A binder for this site on Gluconobacter Cas2, a CRISPR-associated endonuclease, faces a mixed chemical problem. The largely helical surface sets oily side chains among acids, lysines and a histidine, so covering it means accommodating polar groups that would otherwise sit in water.

The target sequence: MTSWIVSYDLRNAEGSQDYQPLWDYLKAHGAHRVQKSLWFLASPLSAKDLTKMLQSLIHPKDRILVAELVTNSWWVNAMPGTNDWVKANPPSR

The starting binder, a 115-residue nanobody: QVQLVESGGGLVQAGGSLRLSCAASGFTSDPYIIAWYRQAPGKEREWVAAIFKRFGSIKYADSVKGRFTISRDNAKNTVYLQMNSLKPEDTAVYYCYVFNKLAYWGQGTQVTVSA

This is the structural model for those sequences.
Amino acid sequence: MTSWIVSYDLRNAEGSQDYQPLWDYLKAHGAHRVQKSLWFLASPLSAKDLTKMLQSLIHPKDRILVAELVTNSWWVNAMPGTNDWVKANPPSR
Amino acid sequence: QVQLVESGGGLVQAGGSLRLSCAASGFTSDPYIIAWYRQAPGKEREWVAAIFKRFGSIKYADSVKGRFTISRDNAKNTVYLQMNSLKPEDTAVYYCYVFNKLAYWGQGTQVTVSA
Repeated sequence: MTSWIVSYDLRNAEGSQDYQPLWDYLKAHGAHRVQKSLWFLASPLSAKDLTKMLQSLIHPKDRILVAELVTNSWWVNAMPGTNDWVKANPPSR
Repeated sequence: QVQLVESGGGLVQAGGSLRLSCAASGFTSDPYIIAWYRQAPGKEREWVAAIFKRFGSIKYADSVKGRFTISRDNAKNTVYLQMNSLKPEDTAVYYCYVFNKLAYWGQGTQVTVSA
């Protein structure tokens, strides 16, 4: 299990039904929303494979970035529950 | 209730072929993702192949591209993984995976590839 940062830039409004598969995926896999368009997600997939999976749930022109969350990370005013999520899903390095 | 039952695993020599099947039941709608994963002893589970409802795309892990083919028979509610040119490093338990709001996993089927 690796803790990932997932960030996106979506063409349509986030309330669009076109993105329901993305929201369902993030919820089902225990992802935590840290900022408006940024989540933490624990997954055994590589960054490449996780990106392939997530890209297939959004519009082909939407932007997505997957990066490893490492211990040398810091945030201010993250959405509530972020520290608890990181305790439950600690970075591997 | 969704149930996934894999079959078709077994022992095969390197260079050989196997076809895995996953009988799926209990779906009320077309799933977002249908996939195969595998887990070798002492390793993390890894993705192998997937069919995505959105745009109908099919994607493969680099390690199996060109050798494995995922397919689906909607009339039988069955998903297949055709595995050709098998290598010892393909030895793993293979899991059927379906995602439709919730993630569903099969029990797994063992594939063993001897040198």

Every structure and binding verdict here comes from computation, not experiment. Numbering is sequential along each chain and follows no antibody scheme. Each variant edits the best binder so far, called the reference, and replaces it only if predicted to bind better.

Problem: Does lysine 101 to arginine disrupt the binder's association with the target?

Solution: No, predicted association is about the same, and lysine stays. In CDR3, Lys101 grazes target Asp24 and Ala28. Arginine makes a salt bridge with that aspartate, perhaps too exposed to water to add much.

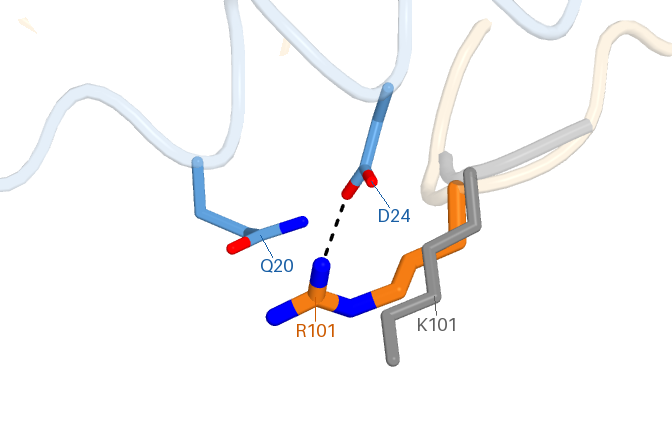
Lysine 101 to arginine near target Gln20 and Asp24, with the old side chain gray, the new one orange and target residues blue. Dashes in these pictures mark polar contacts in a single prediction; some don't hold up in repeat predictions, and the text doesn't count them.

Problem: Serine 57 to alanine: keep or toss, binding-wise?

Solution: Either. Modelled binding hardly changes, so the reference stands. This CDR2 serine only brushes target Ser56, and alanine has little contact to lose.

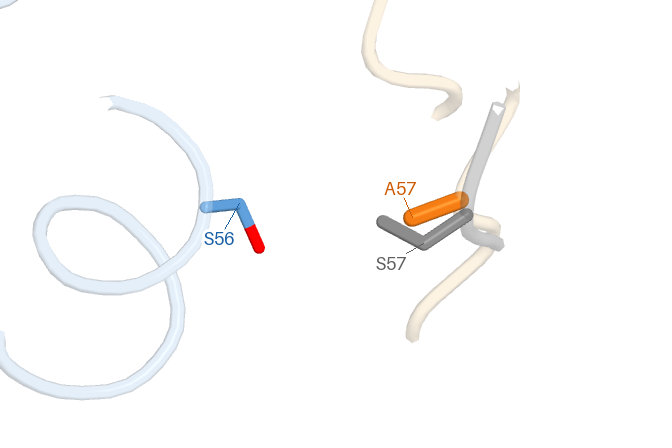
Serine 57 to alanine, beside target Ser56.

Problem: True or false: alanine 103 to valine would boost affinity for the target.

Solution: True, predicted affinity goes up, and valine is carried forward. Ala103 in CDR3 scarcely reaches target His29, whereas the larger valine rests against it. That fit apparently outweighs lost packing between binder Ile33 and target Met53, and between binder Arg54 and target Asp18.

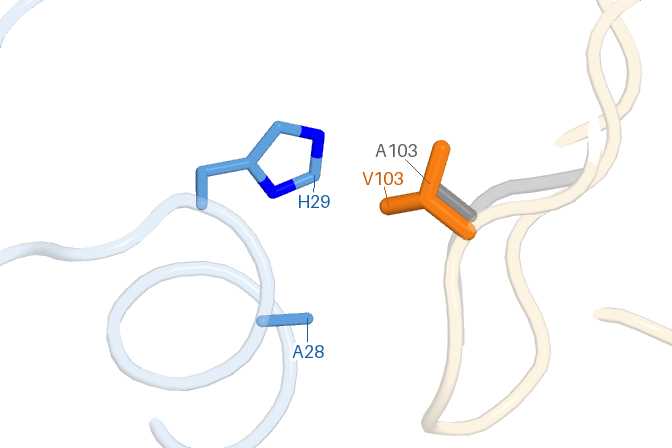
Alanine 103 to valine, with target Ala28 and His29.

Problem: Compare the phenylalanine 99 to aspartate variant with the reference: which binds more tightly?

Solution: The reference does, by a wide predicted margin. Phe99 in CDR3 lies against target Asp24, Tyr25, Ala28 and His29. Aspartate yields no reliable bound structure, plausibly because it removes the ring and brings one acid near another.

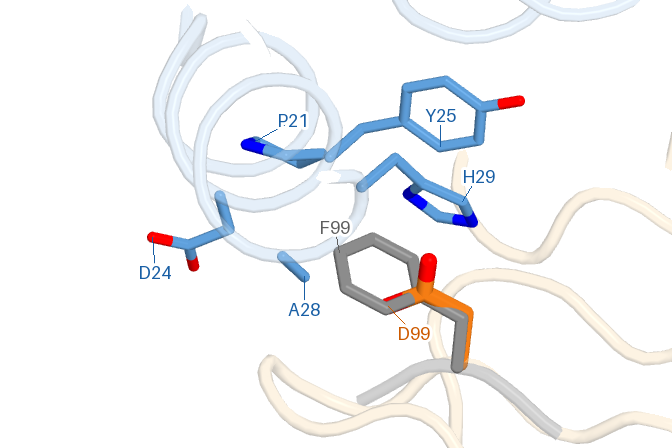
Phenylalanine 99 to aspartate, overlaid on the reference pose near target Asp24, Tyr25 and His29.

Problem: With Val103 in place, will the target be bound less tightly after lysine 101 to arginine?

Solution: No, about equally tightly in the model, so lysine remains. Lys101 now leans on target Asp24 already, and arginine does the same, this time without a salt bridge.

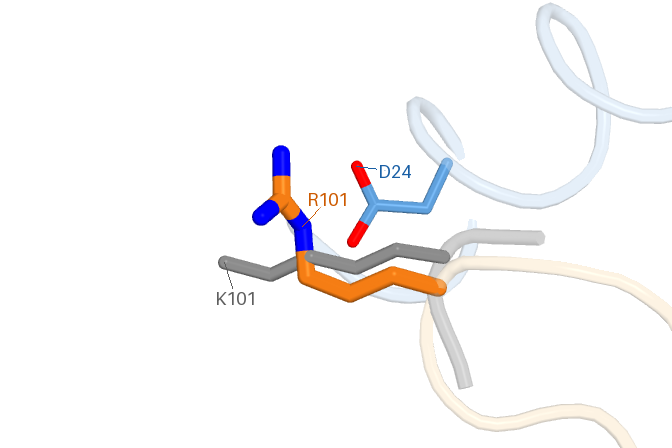
Lysine 101 to arginine, beside target Asp24.

Problem: Does phenylalanine 52 to lysine disrupt association?

Solution: Yes, predicted association is severely disrupted. Phe52 in CDR2 covers target Met53 and Ser56, and with lysine the binder's placement becomes uncertain. A flexible, charged chain is probably a poor cover for methionine.

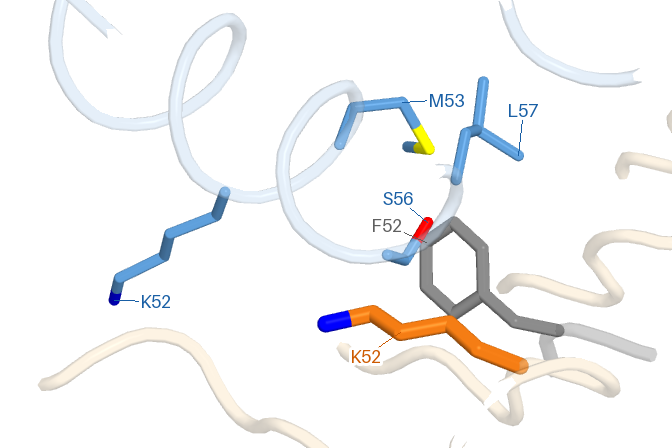
Phenylalanine 52 to lysine, with target Met53 and Ser56.

Problem: Tyrosine 32 to phenylalanine plus serine 57 to valine: keep or toss?

Solution: Toss; computed binding worsens. Tyr32 in CDR1 touches target Pro21 and hydrogen-bonds to target Asp24, while phenylalanine, lacking the hydroxyl, keeps only the proline. Val57 finds no lasting partner, and binder Phe99 loses target His29. Neither edit can be blamed alone.

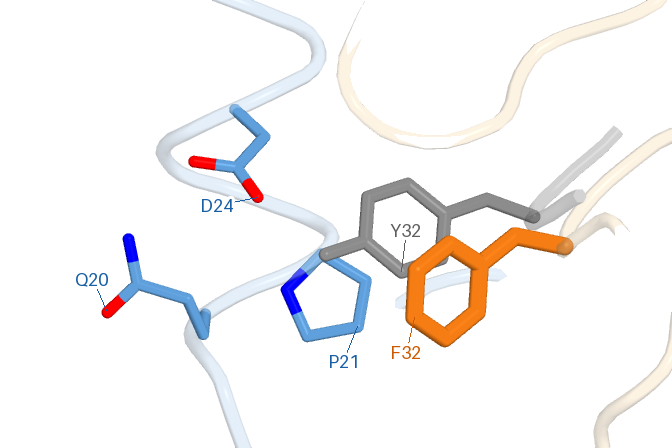
Tyrosine 32 to phenylalanine, with target Pro21 and Asp24.

Problem: True or false: phenylalanine 55 to glutamine would boost affinity.

Solution: True, predicted affinity rises, and glutamine joins the reference. This CDR2 position trades target Pro60 for target Ser56. Binder Ile33 regains target Met53 and binder Phe99 reaches target Leu57, although binder Tyr32 leaves target Asp24 and binder Lys59 loses its hydrogen bond to target Ser56. The gain may come from better central hydrophobic packing.

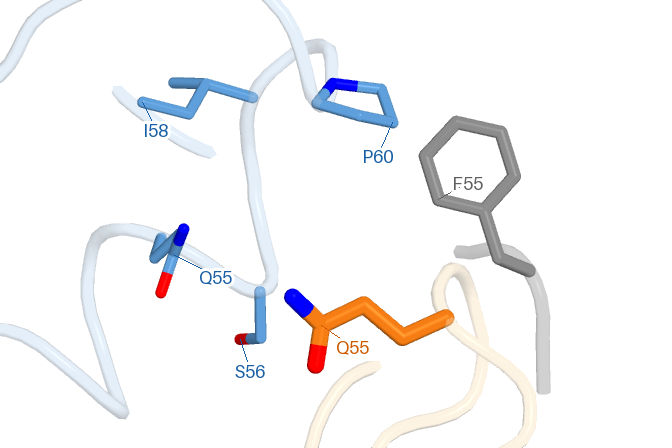
Phenylalanine 55 to glutamine, with target Ser56 and Pro60.

Problem: Which binds more tightly, the phenylalanine 99 to proline variant or the reference?

Solution: The reference is predicted to, by far. Phe99 now contacts target Asp24, Tyr25 and Leu57, and proline leaves no convincing complex. Like aspartate, it lacks the broad aromatic face, and it may also distort CDR3.

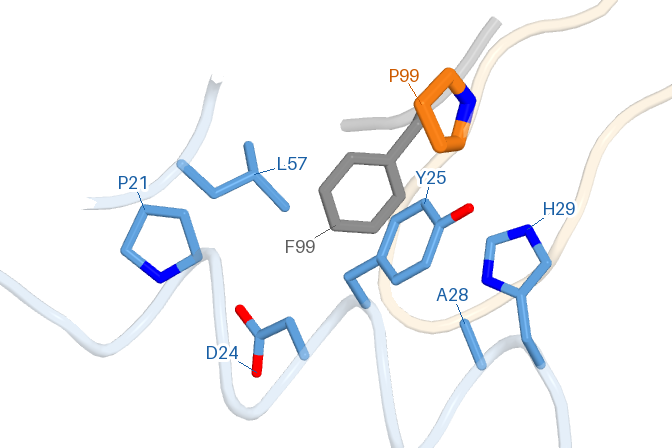
Phenylalanine 99 to proline, overlaid on the reference pose near target Asp24, Tyr25 and Leu57.

Problem: Will the target be bound less tightly after arginine 54 to tyrosine and valine 103 to asparagine?

Solution: Yes, far less tightly in the prediction. Arg54 in CDR2 hydrogen-bonds to the backbone of target Asp18 and Leu57, whereas tyrosine merely skims target Ser56. Asn103 keeps valine's contact and adds hydrogen bonds to target His29 and the backbone of target Ala28, while binder Gln55 gains one to the backbone of target Ile58.

However, binder Tyr97 loses its bond to target His29, and binder Phe99 leaves target Leu57. The new bonds apparently fail to repay the losses, and either edit could be responsible.

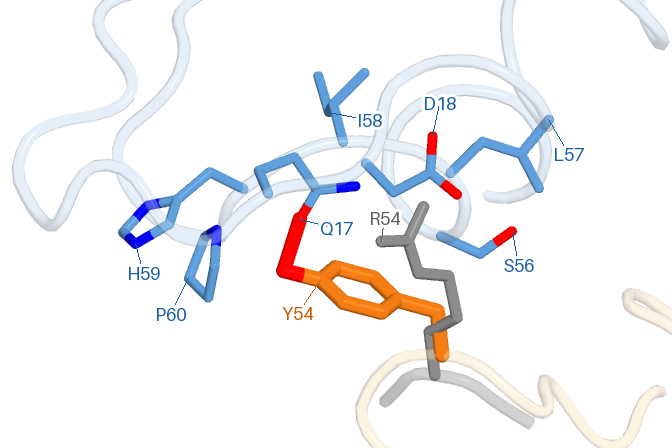
Arginine 54 to tyrosine, with target Asp18, Ser56 and Leu57.

Problem: Does isoleucine 33 to valine disrupt association?

Solution: Yes, modelled association weakens. Ile33 in CDR1 nestles among target Tyr25, Met53 and Leu57. Valine, one carbon smaller, only grazes the last two and probably underfills the space. Binder Phe99 and Val103 also lose packing, while binder Tyr32 and Arg54 gain contacts.

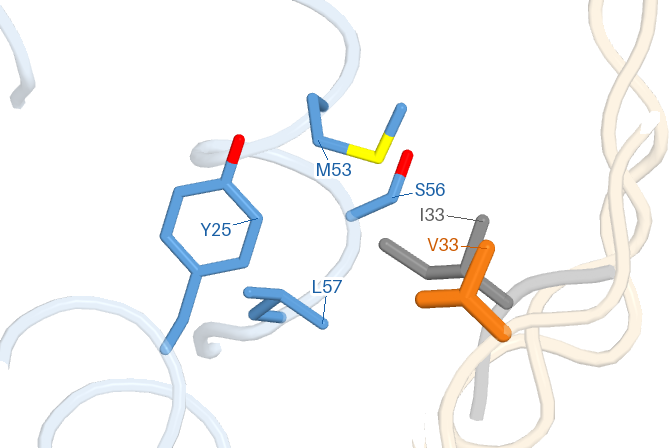
Isoleucine 33 to valine, with target Tyr25, Met53 and Leu57.

Problem: Lysine 59 to aspartate: keep or toss, binding-wise?

Solution: Keep; predicted binding improves, giving a new reference. Lys59 in CDR2 sits against target Lys52, positive beside positive. Aspartate preserves the contact and adds a salt bridge, likely turning repulsion into attraction.

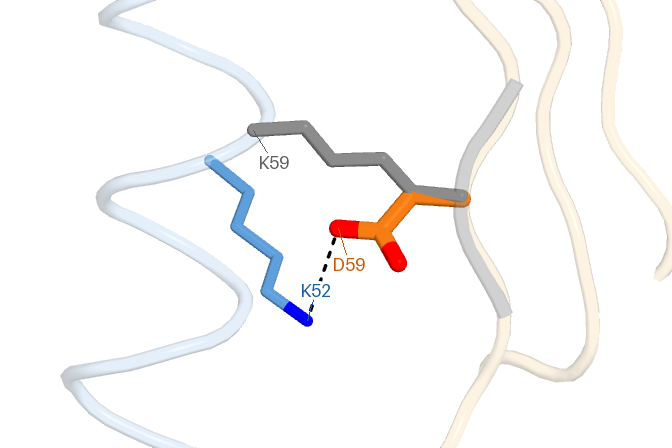
Lysine 59 to aspartate, beside target Lys52.

Problem: True or false: arginine 54 to lysine with valine 103 to lysine would boost affinity.

Solution: False; predicted affinity falls sharply, with no dependable binding geometry. Lys54 may miss arginine's bonds to the backbone of target Asp18 and Leu57, while Lys103 puts a charge where valine meets target His29. Their effects cannot be separated.

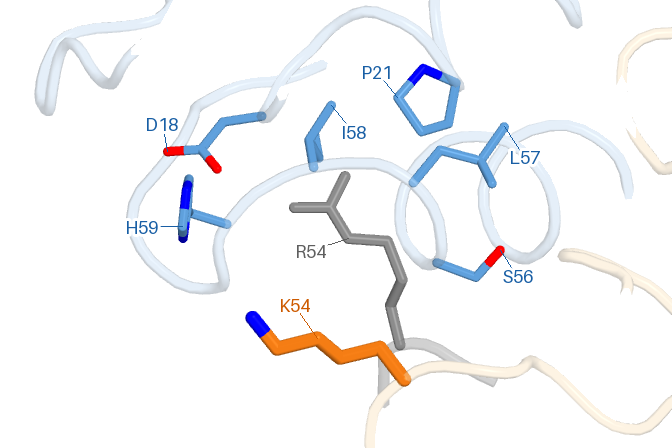
Arginine 54 to lysine, overlaid on the reference pose near target Asp18 and Leu57.

Problem: Compare the variant carrying arginine 54 to leucine and glycine 56 to asparagine with the reference: which binds more tightly?

Solution: The variant is predicted to, and both edits are carried forward. Leu54 gives up arginine's hydrogen bonds but lies against target Pro21 as well as Leu57, both natural partners for an oily side chain. Binder position 56, also in CDR2, has no stable contact before or after. It could still shape the loop, so the credit belongs to the pair.

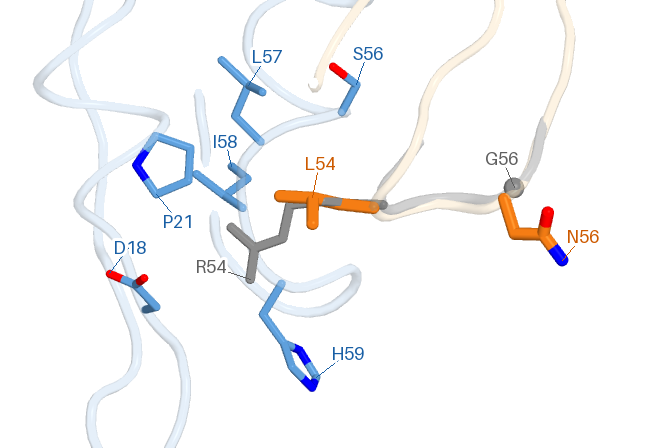
Arginine 54 to leucine and glycine 56 to asparagine, with target Asp18, Pro21 and Leu57.

Problem: Will the target be bound less tightly after tyrosine 97 to phenylalanine?

Solution: Yes, far less tightly in the model. Tyr97 in CDR3 hydrogen-bonds to target His29. Removing just its hydroxyl leaves the docking uncertain, which suggests that this bond is an anchor.

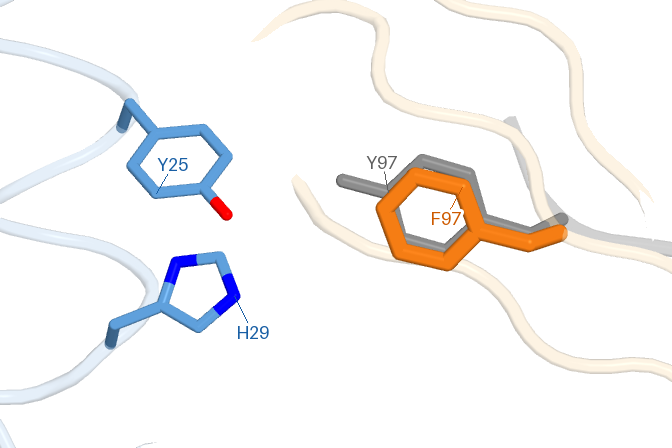
Tyrosine 97 to phenylalanine, with target Tyr25 and His29.

Problem: Does leucine 102 to glycine disrupt association?

Solution: No, computed association is essentially unaffected, and leucine stays. Either residue at this CDR3 position only brushes target Ala28, so the side chain seems to contribute little.

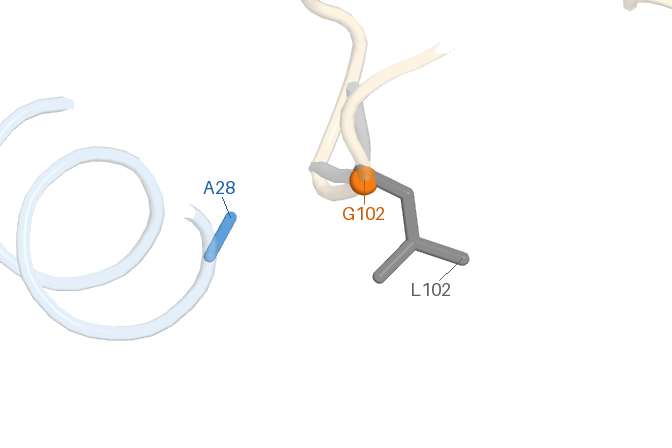
Leucine 102 to glycine, beside target Ala28.

Problem: Isoleucine 33 to proline: keep or toss?

Solution: Toss; predicted binding is much worse, and no trustworthy complex emerges. Proline probably cannot match isoleucine's reach toward target Tyr25, Met53 and Leu57, and its ring may strain the CDR1 backbone.

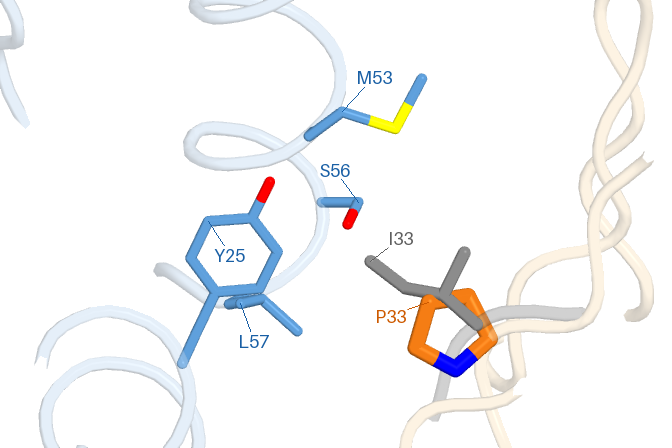
Isoleucine 33 to proline, overlaid on the reference pose near target Tyr25, Met53 and Leu57.

Problem: True or false: phenylalanine 52 to glycine would boost affinity.

Solution: False; expected affinity drops steeply. Glycine loses target Met53 and hardly reaches target Ser56. In the binder's framework, Trp47 trades target Lys52 for Leu45, Glu44 loses target Pro44, and Lys65 approaches the like charge of target Lys48. Since lysine also fares badly here, the missing ring is the likely common cause.

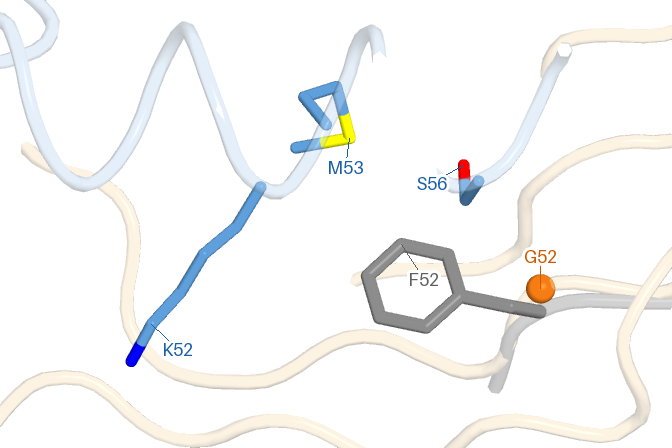
Phenylalanine 52 to glycine, with target Lys52, Met53 and Ser56.

The best design combines alanine 103 to valine, phenylalanine 55 to glutamine, lysine 59 to aspartate, arginine 54 to leucine and glycine 56 to asparagine. It is predicted to bind far better than the starting nanobody, with a confidently modelled interface.

Its sequence: QVQLVESGGGLVQAGGSLRLSCAASGFTSDPYIIAWYRQAPGKEREWVAAIFKLQNSIDYADSVKGRFTISRDNAKNTVYLQMNSLKPEDTAVYYCYVFNKLVYWGQGTQVTVSA

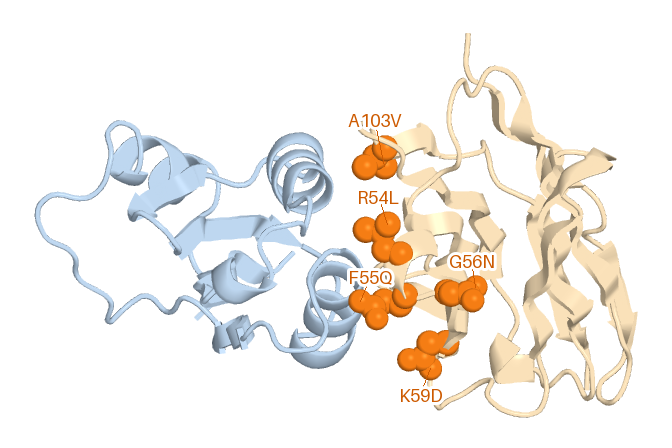
The final complex, with the target pale blue, the binder pale orange and side chains that differ from the start as orange spheres.

Against this target, the predictions favor a well-filled hydrophobic center: aromatic rings at binder positions 52 and 99 and isoleucine at 33, together covering target Tyr25, Met53 and Leu57. Framework Trp47 adjoins them, though it is untested. Target His29 is best served by a hydrogen-bonding tyrosine at binder position 97 and a compact nonpolar valine at 103.

Around that center, they favor an acid at binder position 59 facing target Lys52, glutamine over phenylalanine at binder position 55, and binder Leu54 paired with Asn56. The single edits at binder positions 57, 101 and 102 make little difference. What they discourage is shrinking the central side chains, replacing them with charges or proline, and removing the hydroxyl of binder Tyr97.